User: The target is a bacterial anti-sigma factor antagonist, and the binder is a nanobody.

Target sequence: MTVSLRGTREVRDKYQIFRLTGLLDAFSEPTFCKVIEGYVEQGPKDVIISLAQIDFIDSSGLGALVKLVKKAKTEGGSLQIVTNARVTQTVKLVRLEKFFSLRSTLEAAIEYLEKA

Starting nanobody: QVQLQESGGGLVQPGGSLRLSCAASGFDFSNSIVSWVRQAPGEGREWVSSIFPDSDFKWYADSVKGRFTIARDNVKNTLYLLMDSLKSDDTAVYYCAKYSGTRGGRSGYYWGQGTQVTVSS

Structure prediction before any mutation:
Amino acid sequence: MTVSLRGTREVRDKYQIFRLTGLLDAFSEPTFCKVIEGYVEQGPKDVIISLAQIDFIDSSGLGALVKLVKKAKTEGGSLQIVTNARVTQTVKLVRLEKFFSLRSTLEAAIEYLEKA
Amino acid sequence: QVQLQESGGGLVQPGGSLRLSCAASGFDFSNSIVSWVRQAPGEGREWVSSIFPDSDFKWYADSVKGRFTIARDNVKNTLYLLMDSLKSDDTAVYYCAKYSGTRGGRSGYYWGQGTQVTVSS
């Protein structure tokens, strides 16, 4: 196995936070999607996914994020994405920047959800 | 190697319709994000529309939303753009593009040769 994705989960009253490191690609995204979808079904419906420490994302990873945006909305919540320069560049190249709720920092994402 | 060949452009009156096609080869088309991008004379390239491998997810520039439809045929490895209610502002060379974001490789798009669309009375 030459690629890996790792993450942590933090649960707050009204939202939950996932912090990811590594590669979000065709190898990692199926398990990533399944795990996050399960937590959205069973826990808080507003979700922050931090990609601040992600090294790479491809079209499969972007597809996973699209699926999770739709899942959170179906459950009555939302998905905030904390980005980095590489992720932002990728999202802009495929023109999804207005589809995703991108935040520059975890603190900005938390502030957004706590004021909504 | 990646090959993208556009066709279906031409001269059309305002309010008219055209269907563009893009024959794709040399890559896994059915698992790729593919796009239409256009370039008007003297302008930079303008993104028009993209479609995911899952043809249920597609998106459009505000300037074409409601008038253009992107579609794909993964059996024929063909991307389409159905253009309705064409305006003079839609005059451009239209390119088929494939996103490339491999680890360790260049991020960006592979481009076709383009097909000219001219909307003129």

Where is the site?

Reply: It spans target helix residues, including Ser59, Val66, Leu93 and Val94, and loop residues such as Phe56, Arg95 and Leu96. All structures and binding effects here are computed, not measured. Numbering is sequential along each chain and follows no antibody scheme.

User: Predict how the binder mutations Phe57 to Tyr and Arg106 to Pro affect complex formation.

Reply: It is predicted to be disfavoured, so the starting design remains the parent, the best design so far. In CDR2, Phe57 rests against target Val66, Lys70, Leu96 and Phe99, while Arg106 in CDR3 has no lasting contact. The candidate cannot be placed reliably. A hydroxyl may suit that largely hydrophobic patch poorly, though the proline could also matter.

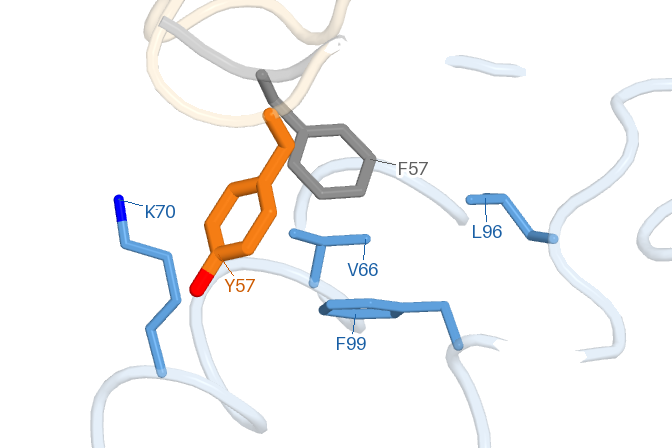
Phe57 to Tyr, with the old side chain gray, the new one orange, and target Val66, Lys70, Leu96 and Phe99 blue. Here and below, any dashes link polar atoms that lie close in one sampled model; a bond that most other predictions lack is treated as absent in the text.

User: Will Phe52 to Leu with Tyr99 to Phe let the binder engage more strongly?

Reply: Yes, far more strongly in the prediction, and this becomes the parent. In CDR2, Leu52 keeps target Gly63 and Val66 but gives up Leu62 and Leu96. In CDR3, Phe99 keeps target Leu93 and Val94 and adds Thr90. Binder Ile33 gains target Leu62 and a backbone hydrogen bond to Ser59, while binder Arg103 leaves target Phe56. Shedding a hydroxyl beside nonpolar residues may help, but neither mutation can be credited alone.

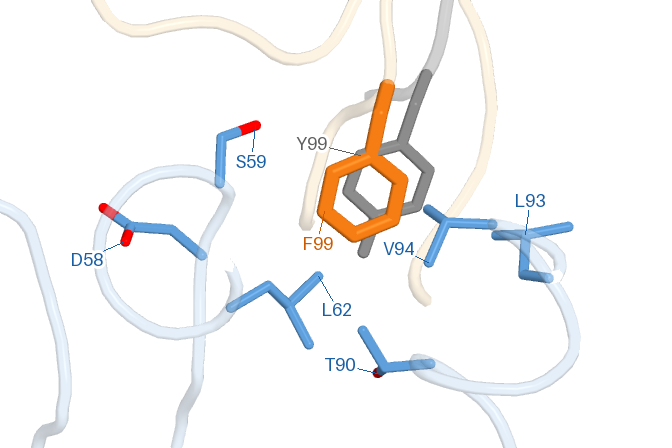
Tyr99 to Phe, with target Thr90, Leu93 and Val94.

User: Claim: the candidate with Asn31 to Thr and Phe99 to Lys binds about as well as the parent. True or false?

Reply: False; it is predicted to bind far worse and has no dependable pose. Asn31 in CDR1 only grazes target Ser59 and Ser60, so the likelier cause is a charge replacing the ring against target Leu93 and Val94.

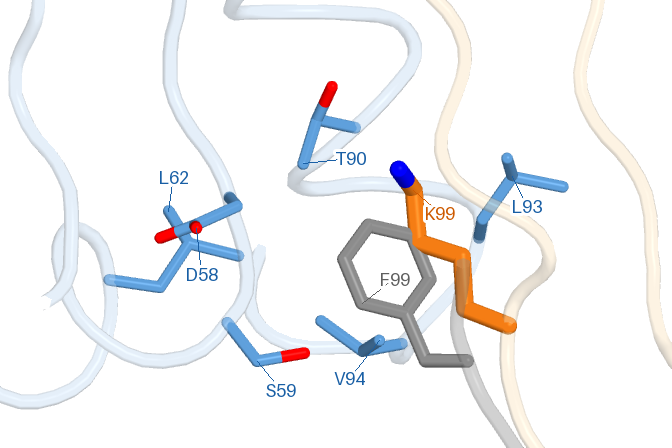
Phe99 to Lys, with target Thr90, Leu93 and Val94.

User: True or false: Phe99 to Leu with Arg106 to Ser would outperform the parent.

Reply: False, it is expected to underperform badly. Leu99 still meets target Leu93 and Val94 but trades Thr90 for Ser59, and binder Asn31 gains a backbone hydrogen bond to target Ser60. Binder position 106 has no steady partner either way, suggesting that hydrophobicity alone cannot replace the broad ring at 99.

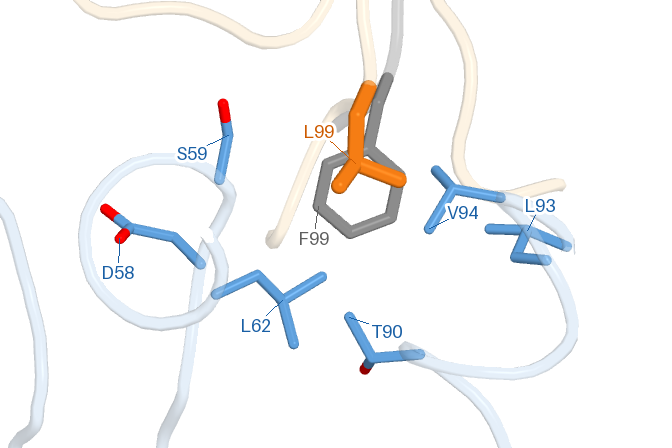
Phe99 to Leu, with target Ser59, Thr90, Leu93 and Val94.

User: Predict the effect of Ile33 to Asn and Trp59 to Leu on complex formation.

Reply: It is predicted to be strongly disfavoured, with no reliable pose. In the parent, Ile33 of CDR1 lies against target Ser59 and Leu62. Trp59 of CDR2 covers target Val94, Arg95 and Leu96 and hydrogen bonds to the backbone there. Leucine's side chain cannot make such bonds, and asparagine puts a polar group at 33, so both may cost something.

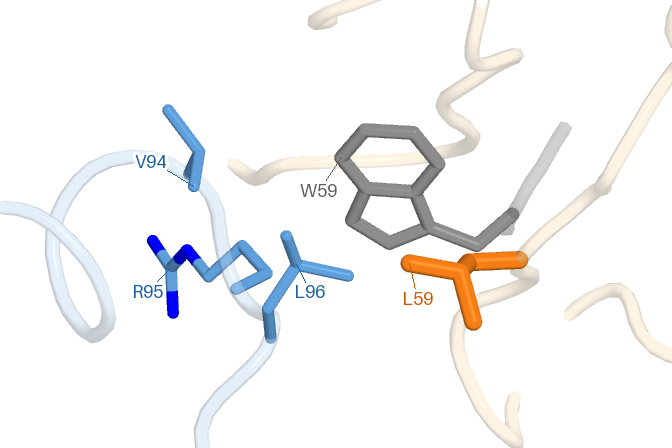
Trp59 to Leu, with target Val94, Arg95 and Leu96.

User: Will Gly101 to Ala let the binder engage more strongly?

Reply: Yes, predicted binding is stronger, and the mutation joins the parent. Gly101 in CDR3 has no persistent contact, whereas alanine reaches target Phe56 and Asp58. Binder Arg103 regains target Phe56, and both it and binder Thr102 form backbone hydrogen bonds to target Arg86. The methyl probably fills a small gap and steadies the loop.

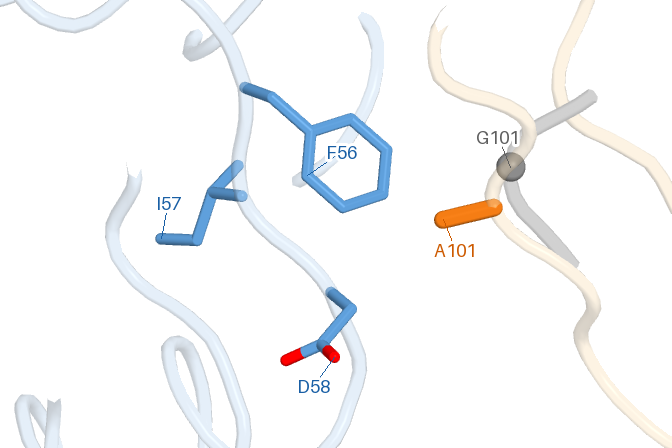
Gly101 to Ala, with target Phe56, Ile57 and Asp58.

User: Claim: Asp54 to Gly with Asp56 to Tyr binds about as well as the parent. True or false?

Reply: True, they are modelled as about equal, and the parent stays. In CDR2, position 54 remains unengaged and 56 only brushes target Lys70, so there seems little to gain or lose.

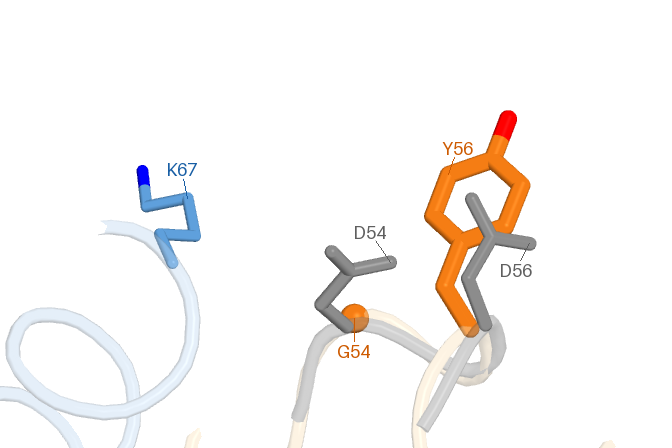
Asp54 to Gly and Asp56 to Tyr, with target Lys67.

User: True or false: Thr102 to Tyr would outperform the parent.

Reply: False, a tie is predicted, so threonine stays. Either CDR3 residue hydrogen bonds to target Arg86 through its backbone, which may be why the side chain matters little.

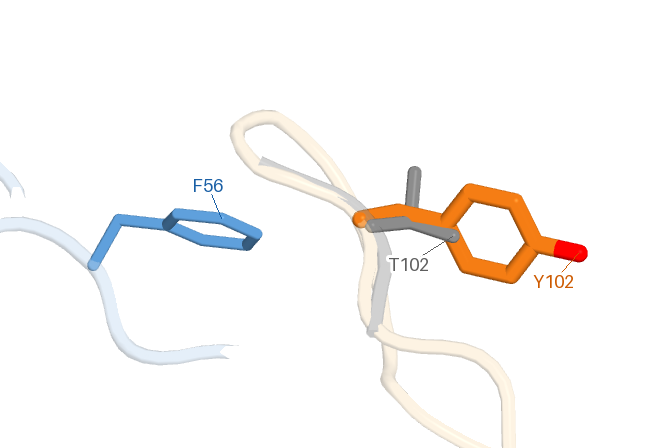
Thr102 to Tyr, with target Phe56.

User: Predict what Trp59 to Asp and Arg103 to Ile do to complex formation.

Reply: It is predicted to be heavily disfavoured, and the candidate's placement is uncertain. Aspartate lacks the large ring that spans target Val94 to Leu96, and isoleucine lacks the reach of CDR3's Arg103, which lies along target Leu23 and Phe56. Either loss could contribute.

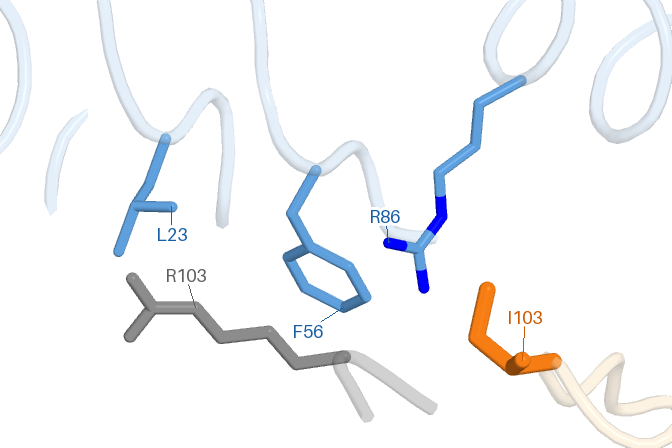
Arg103 to Ile, laid onto the parent's pose, with target Leu23, Phe56 and Arg86.

User: Will Ser55 to Pro with Arg106 to Pro strengthen engagement?

Reply: No, it is computed to be about as strong, and neither is kept. These CDR2 and CDR3 positions lack stable contacts before and after. Binder Leu52 loses target Gly63, and binder Arg103 its bond to target Arg86, at no evident cost. Tolerance of Pro106 here points toward Tyr57 as the problem in the first candidate.

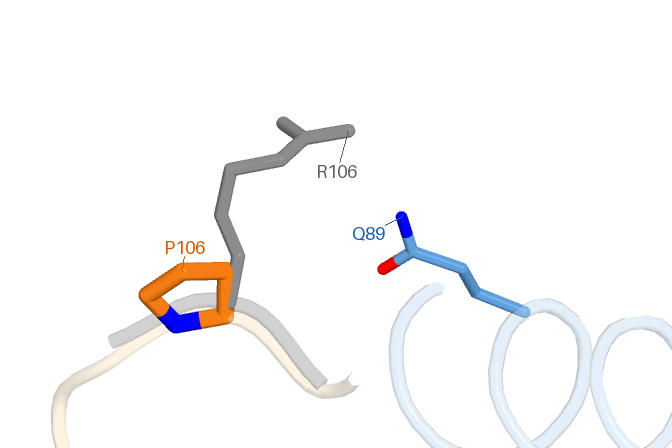
Arg106 to Pro, with target Gln89.

User: Claim: the Phe57 to Val candidate and the parent bind about equally. True or false?

Reply: False; the candidate is predicted to bind far worse. The ring bridges target Val66, Leu96 and Phe99, but valine reaches only Val66. Binder Leu52 also loses target Gly63, and binder Gly105 a backbone hydrogen bond to target Arg86. Valine appears too short for this hydrophobic patch.

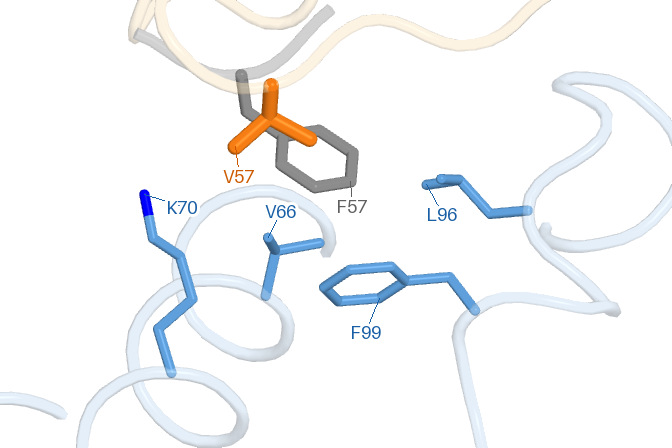
Phe57 to Val, with target Val66, Leu96 and Phe99.

User: True or false: Phe99 to Asn with Arg103 to Trp would outperform the parent.

Reply: False, it is expected to fall far short, and no trustworthy pose emerges. An amide is probably a poor partner for target Leu93 and Val94, although the bulky tryptophan might also fit badly by target Leu23 and Phe56.

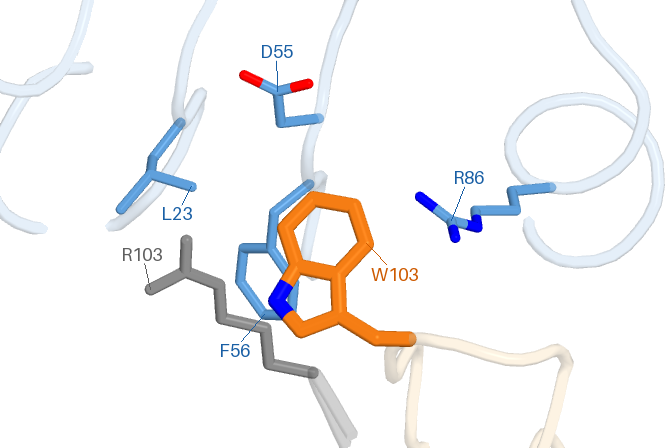
Arg103 to Trp, with target Leu23, Phe56 and Arg86.

User: Predict the outcome of Phe99 to Asp and Ser107 to Glu for complex formation.

Reply: It is predicted to be strongly disfavoured, leaving the binder without a settled position. Ser107 in CDR3 only skims target Thr90 and Leu93, whereas Phe99 sits against them and Val94. Burying a charge in place of that ring is plausibly the larger penalty.

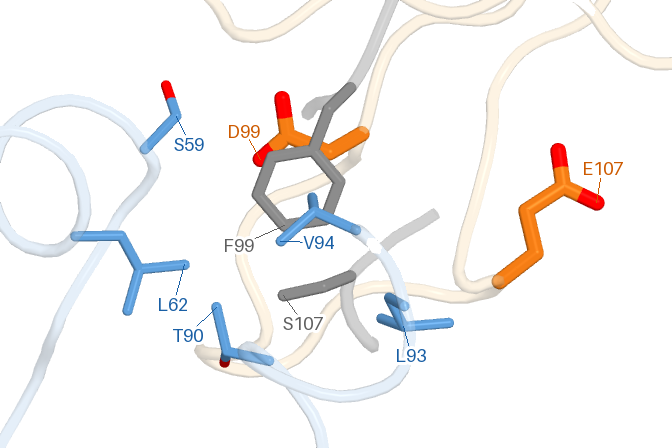
Phe99 to Asp and Ser107 to Glu, with target Thr90, Leu93 and Val94.

User: Will Ile33 to Thr with Arg103 to Lys let the binder engage more strongly?

Reply: No, less strongly, as modelled. Thr33 adds a side-chain hydrogen bond to target Ser59 but loses isoleucine's packing against Ser59, Leu62 and Val94. Lys103 keeps target Phe56 but loses Leu23 and the bond to Arg86. The new hydrogen bond apparently does not repay these losses.

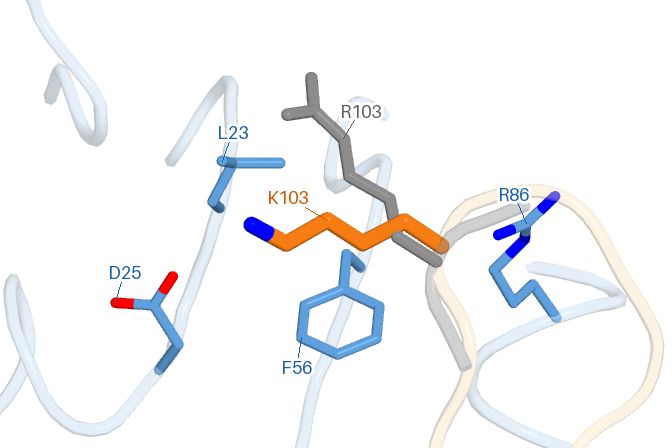
Arg103 to Lys, with target Leu23, Phe56 and Arg86.

User: Claim: the Asp54 to Thr candidate and the parent bind about equally. True or false?

Reply: True, about equally by prediction, so the parent stands. Neither residue holds a contact with the target, consistent with the earlier tolerance of glycine here.

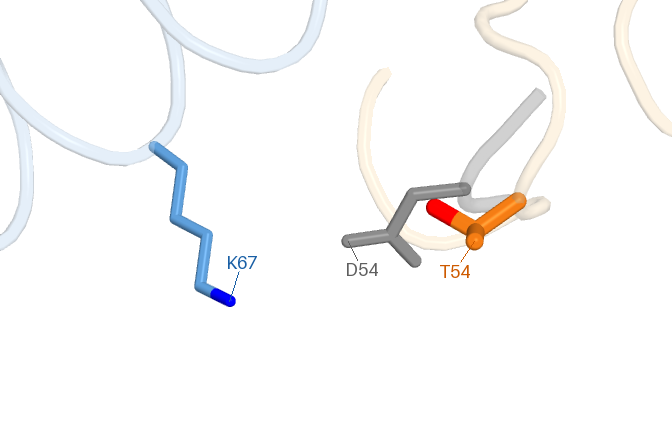
Asp54 to Thr, with target Lys67.

User: True or false: Asp54 to Met with Phe57 to Ser would outperform the parent.

Reply: False, it is predicted to underperform. Ser57 hydrogen bonds to target Lys70 but abandons Val66, Leu96 and Phe99, and binder Arg103 loses its bond to target Arg86. With Met54 unengaged, the missing ring is the likelier cause.

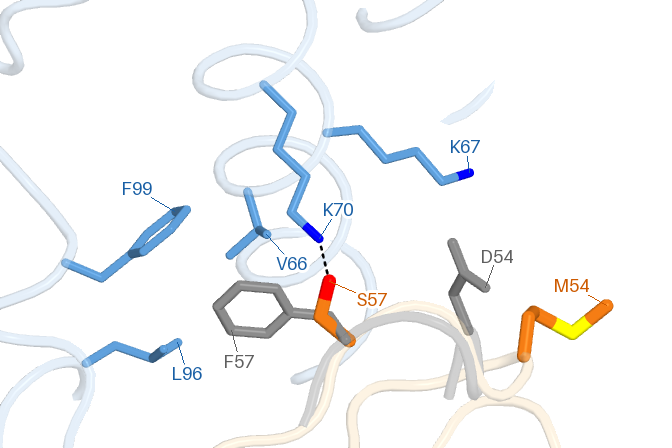
Phe57 to Ser and Asp54 to Met, with target Val66, Lys70, Leu96 and Phe99.

User: Predict how Trp59 to Met and Arg106 to Leu affect complex formation.

Reply: It is predicted to be disfavoured. Met59 retains target Arg95 and Leu96 but loses Val94 and the hydrogen bonds to the backbone. Binder Tyr109 no longer packs against target Leu93, and binder Leu52 trades target Gly63 for Leu96. Leu106 finds no steady partner, so losing tryptophan probably matters more.

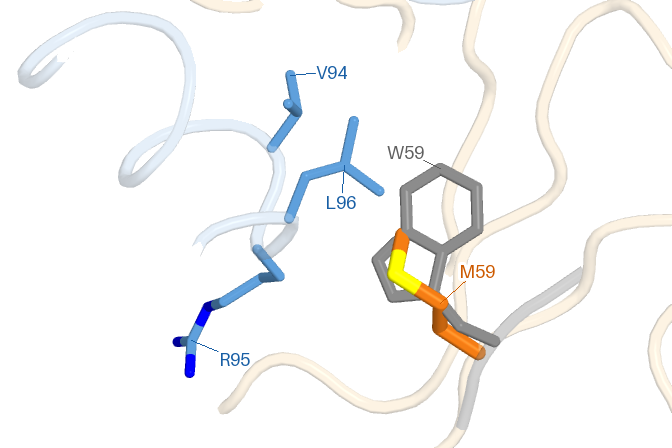
Trp59 to Met, with target Val94, Arg95 and Leu96.

User: Will Ile33 to Leu with Pro53 to Leu strengthen engagement?

Reply: Yes, stronger binding is predicted, and this becomes the parent. Leu33 keeps target Val94 but loses Ser59 and Leu62, while position 53 in CDR2 has no regular contact before or after. Binder Phe99 gains target Ser59, and binder Phe57 loses target Leu96. These contacts do not explain the gain, and neither mutation is isolated.

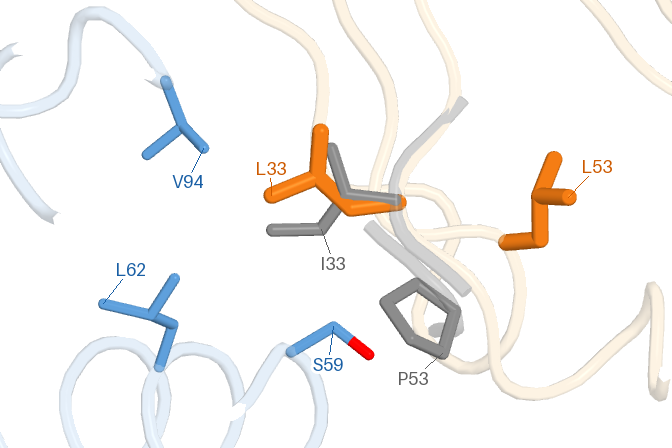
Ile33 to Leu and Pro53 to Leu, with target Ser59, Leu62 and Val94.

User: Claim: the Leu52 to Val candidate and the parent bind about equally. True or false?

Reply: False; the candidate is predicted to bind worse. Leucine leans on target Val66, whereas valine only grazes Gly63, suggesting that it is too short to reach.

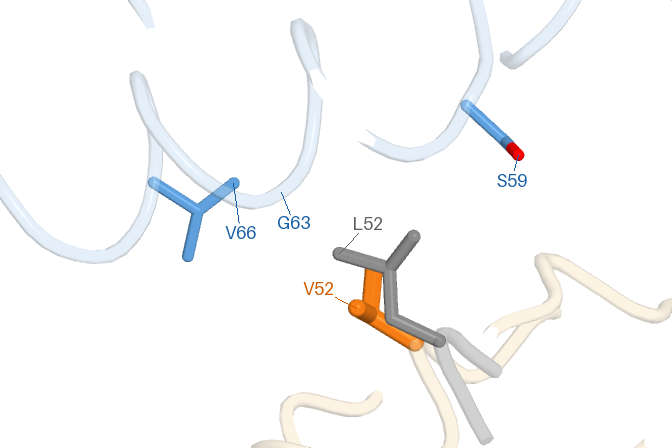
Leu52 to Val, with target Ser59, Gly63 and Val66.

User: Which design comes out best overall?

Reply: The current parent, which is predicted to bind far better than the start. It carries Ile33 to Leu, Phe52 to Leu, Pro53 to Leu, Tyr99 to Phe and Gly101 to Ala.

Final sequence: QVQLQESGGGLVQPGGSLRLSCAASGFDFSNSLVSWVRQAPGEGREWVSSILLDSDFKWYADSVKGRFTIARDNVKNTLYLLMDSLKSDDTAVYYCAKFSATRGGRSGYYWGQGTQVTVSS

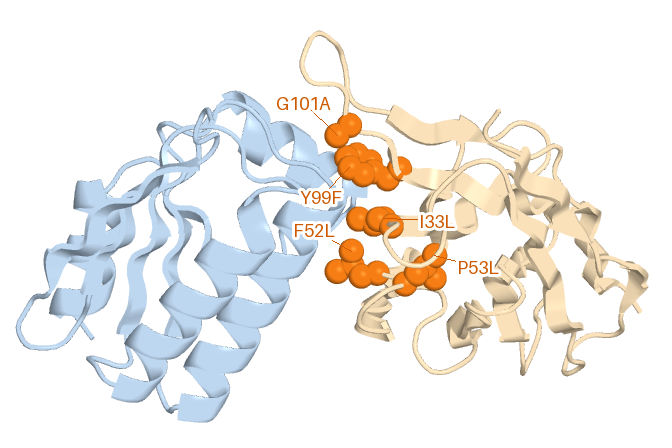
The final complex, with the target pale blue, the binder pale orange and side chains that differ from the start as orange spheres.

User: What does this target want from a binder?

Reply: The predictions favour aromatic rings on its hydrophobic surface: binder Phe57 against target Val66 and Phe99, binder Phe99 against target Thr90, Leu93 and Val94, and binder Trp59 hydrogen bonding to the backbone of target Val94 and Arg95.

Around these, they favour binder Leu52 reaching target Val66, a small Ala101 by target Phe56 and Asp58, and Leu33 on target Val94 in combination with binder Leu53. The best design also retains the long Arg103 along target Leu23 and Phe56. Binder Trp47 and Tyr109 meet target Arg95 and Leu93 respectively, and binder Asp62 forms a salt bridge with target Lys98, though no candidate varies them.

The predictions argue against polar or charged residues at binder positions 33 and 99, replacing the rings at 57, 59 or 99 with smaller groups, and shortening Leu52. The mutations tried at binder positions 54 to 56, 102 and 106 show no predicted benefit.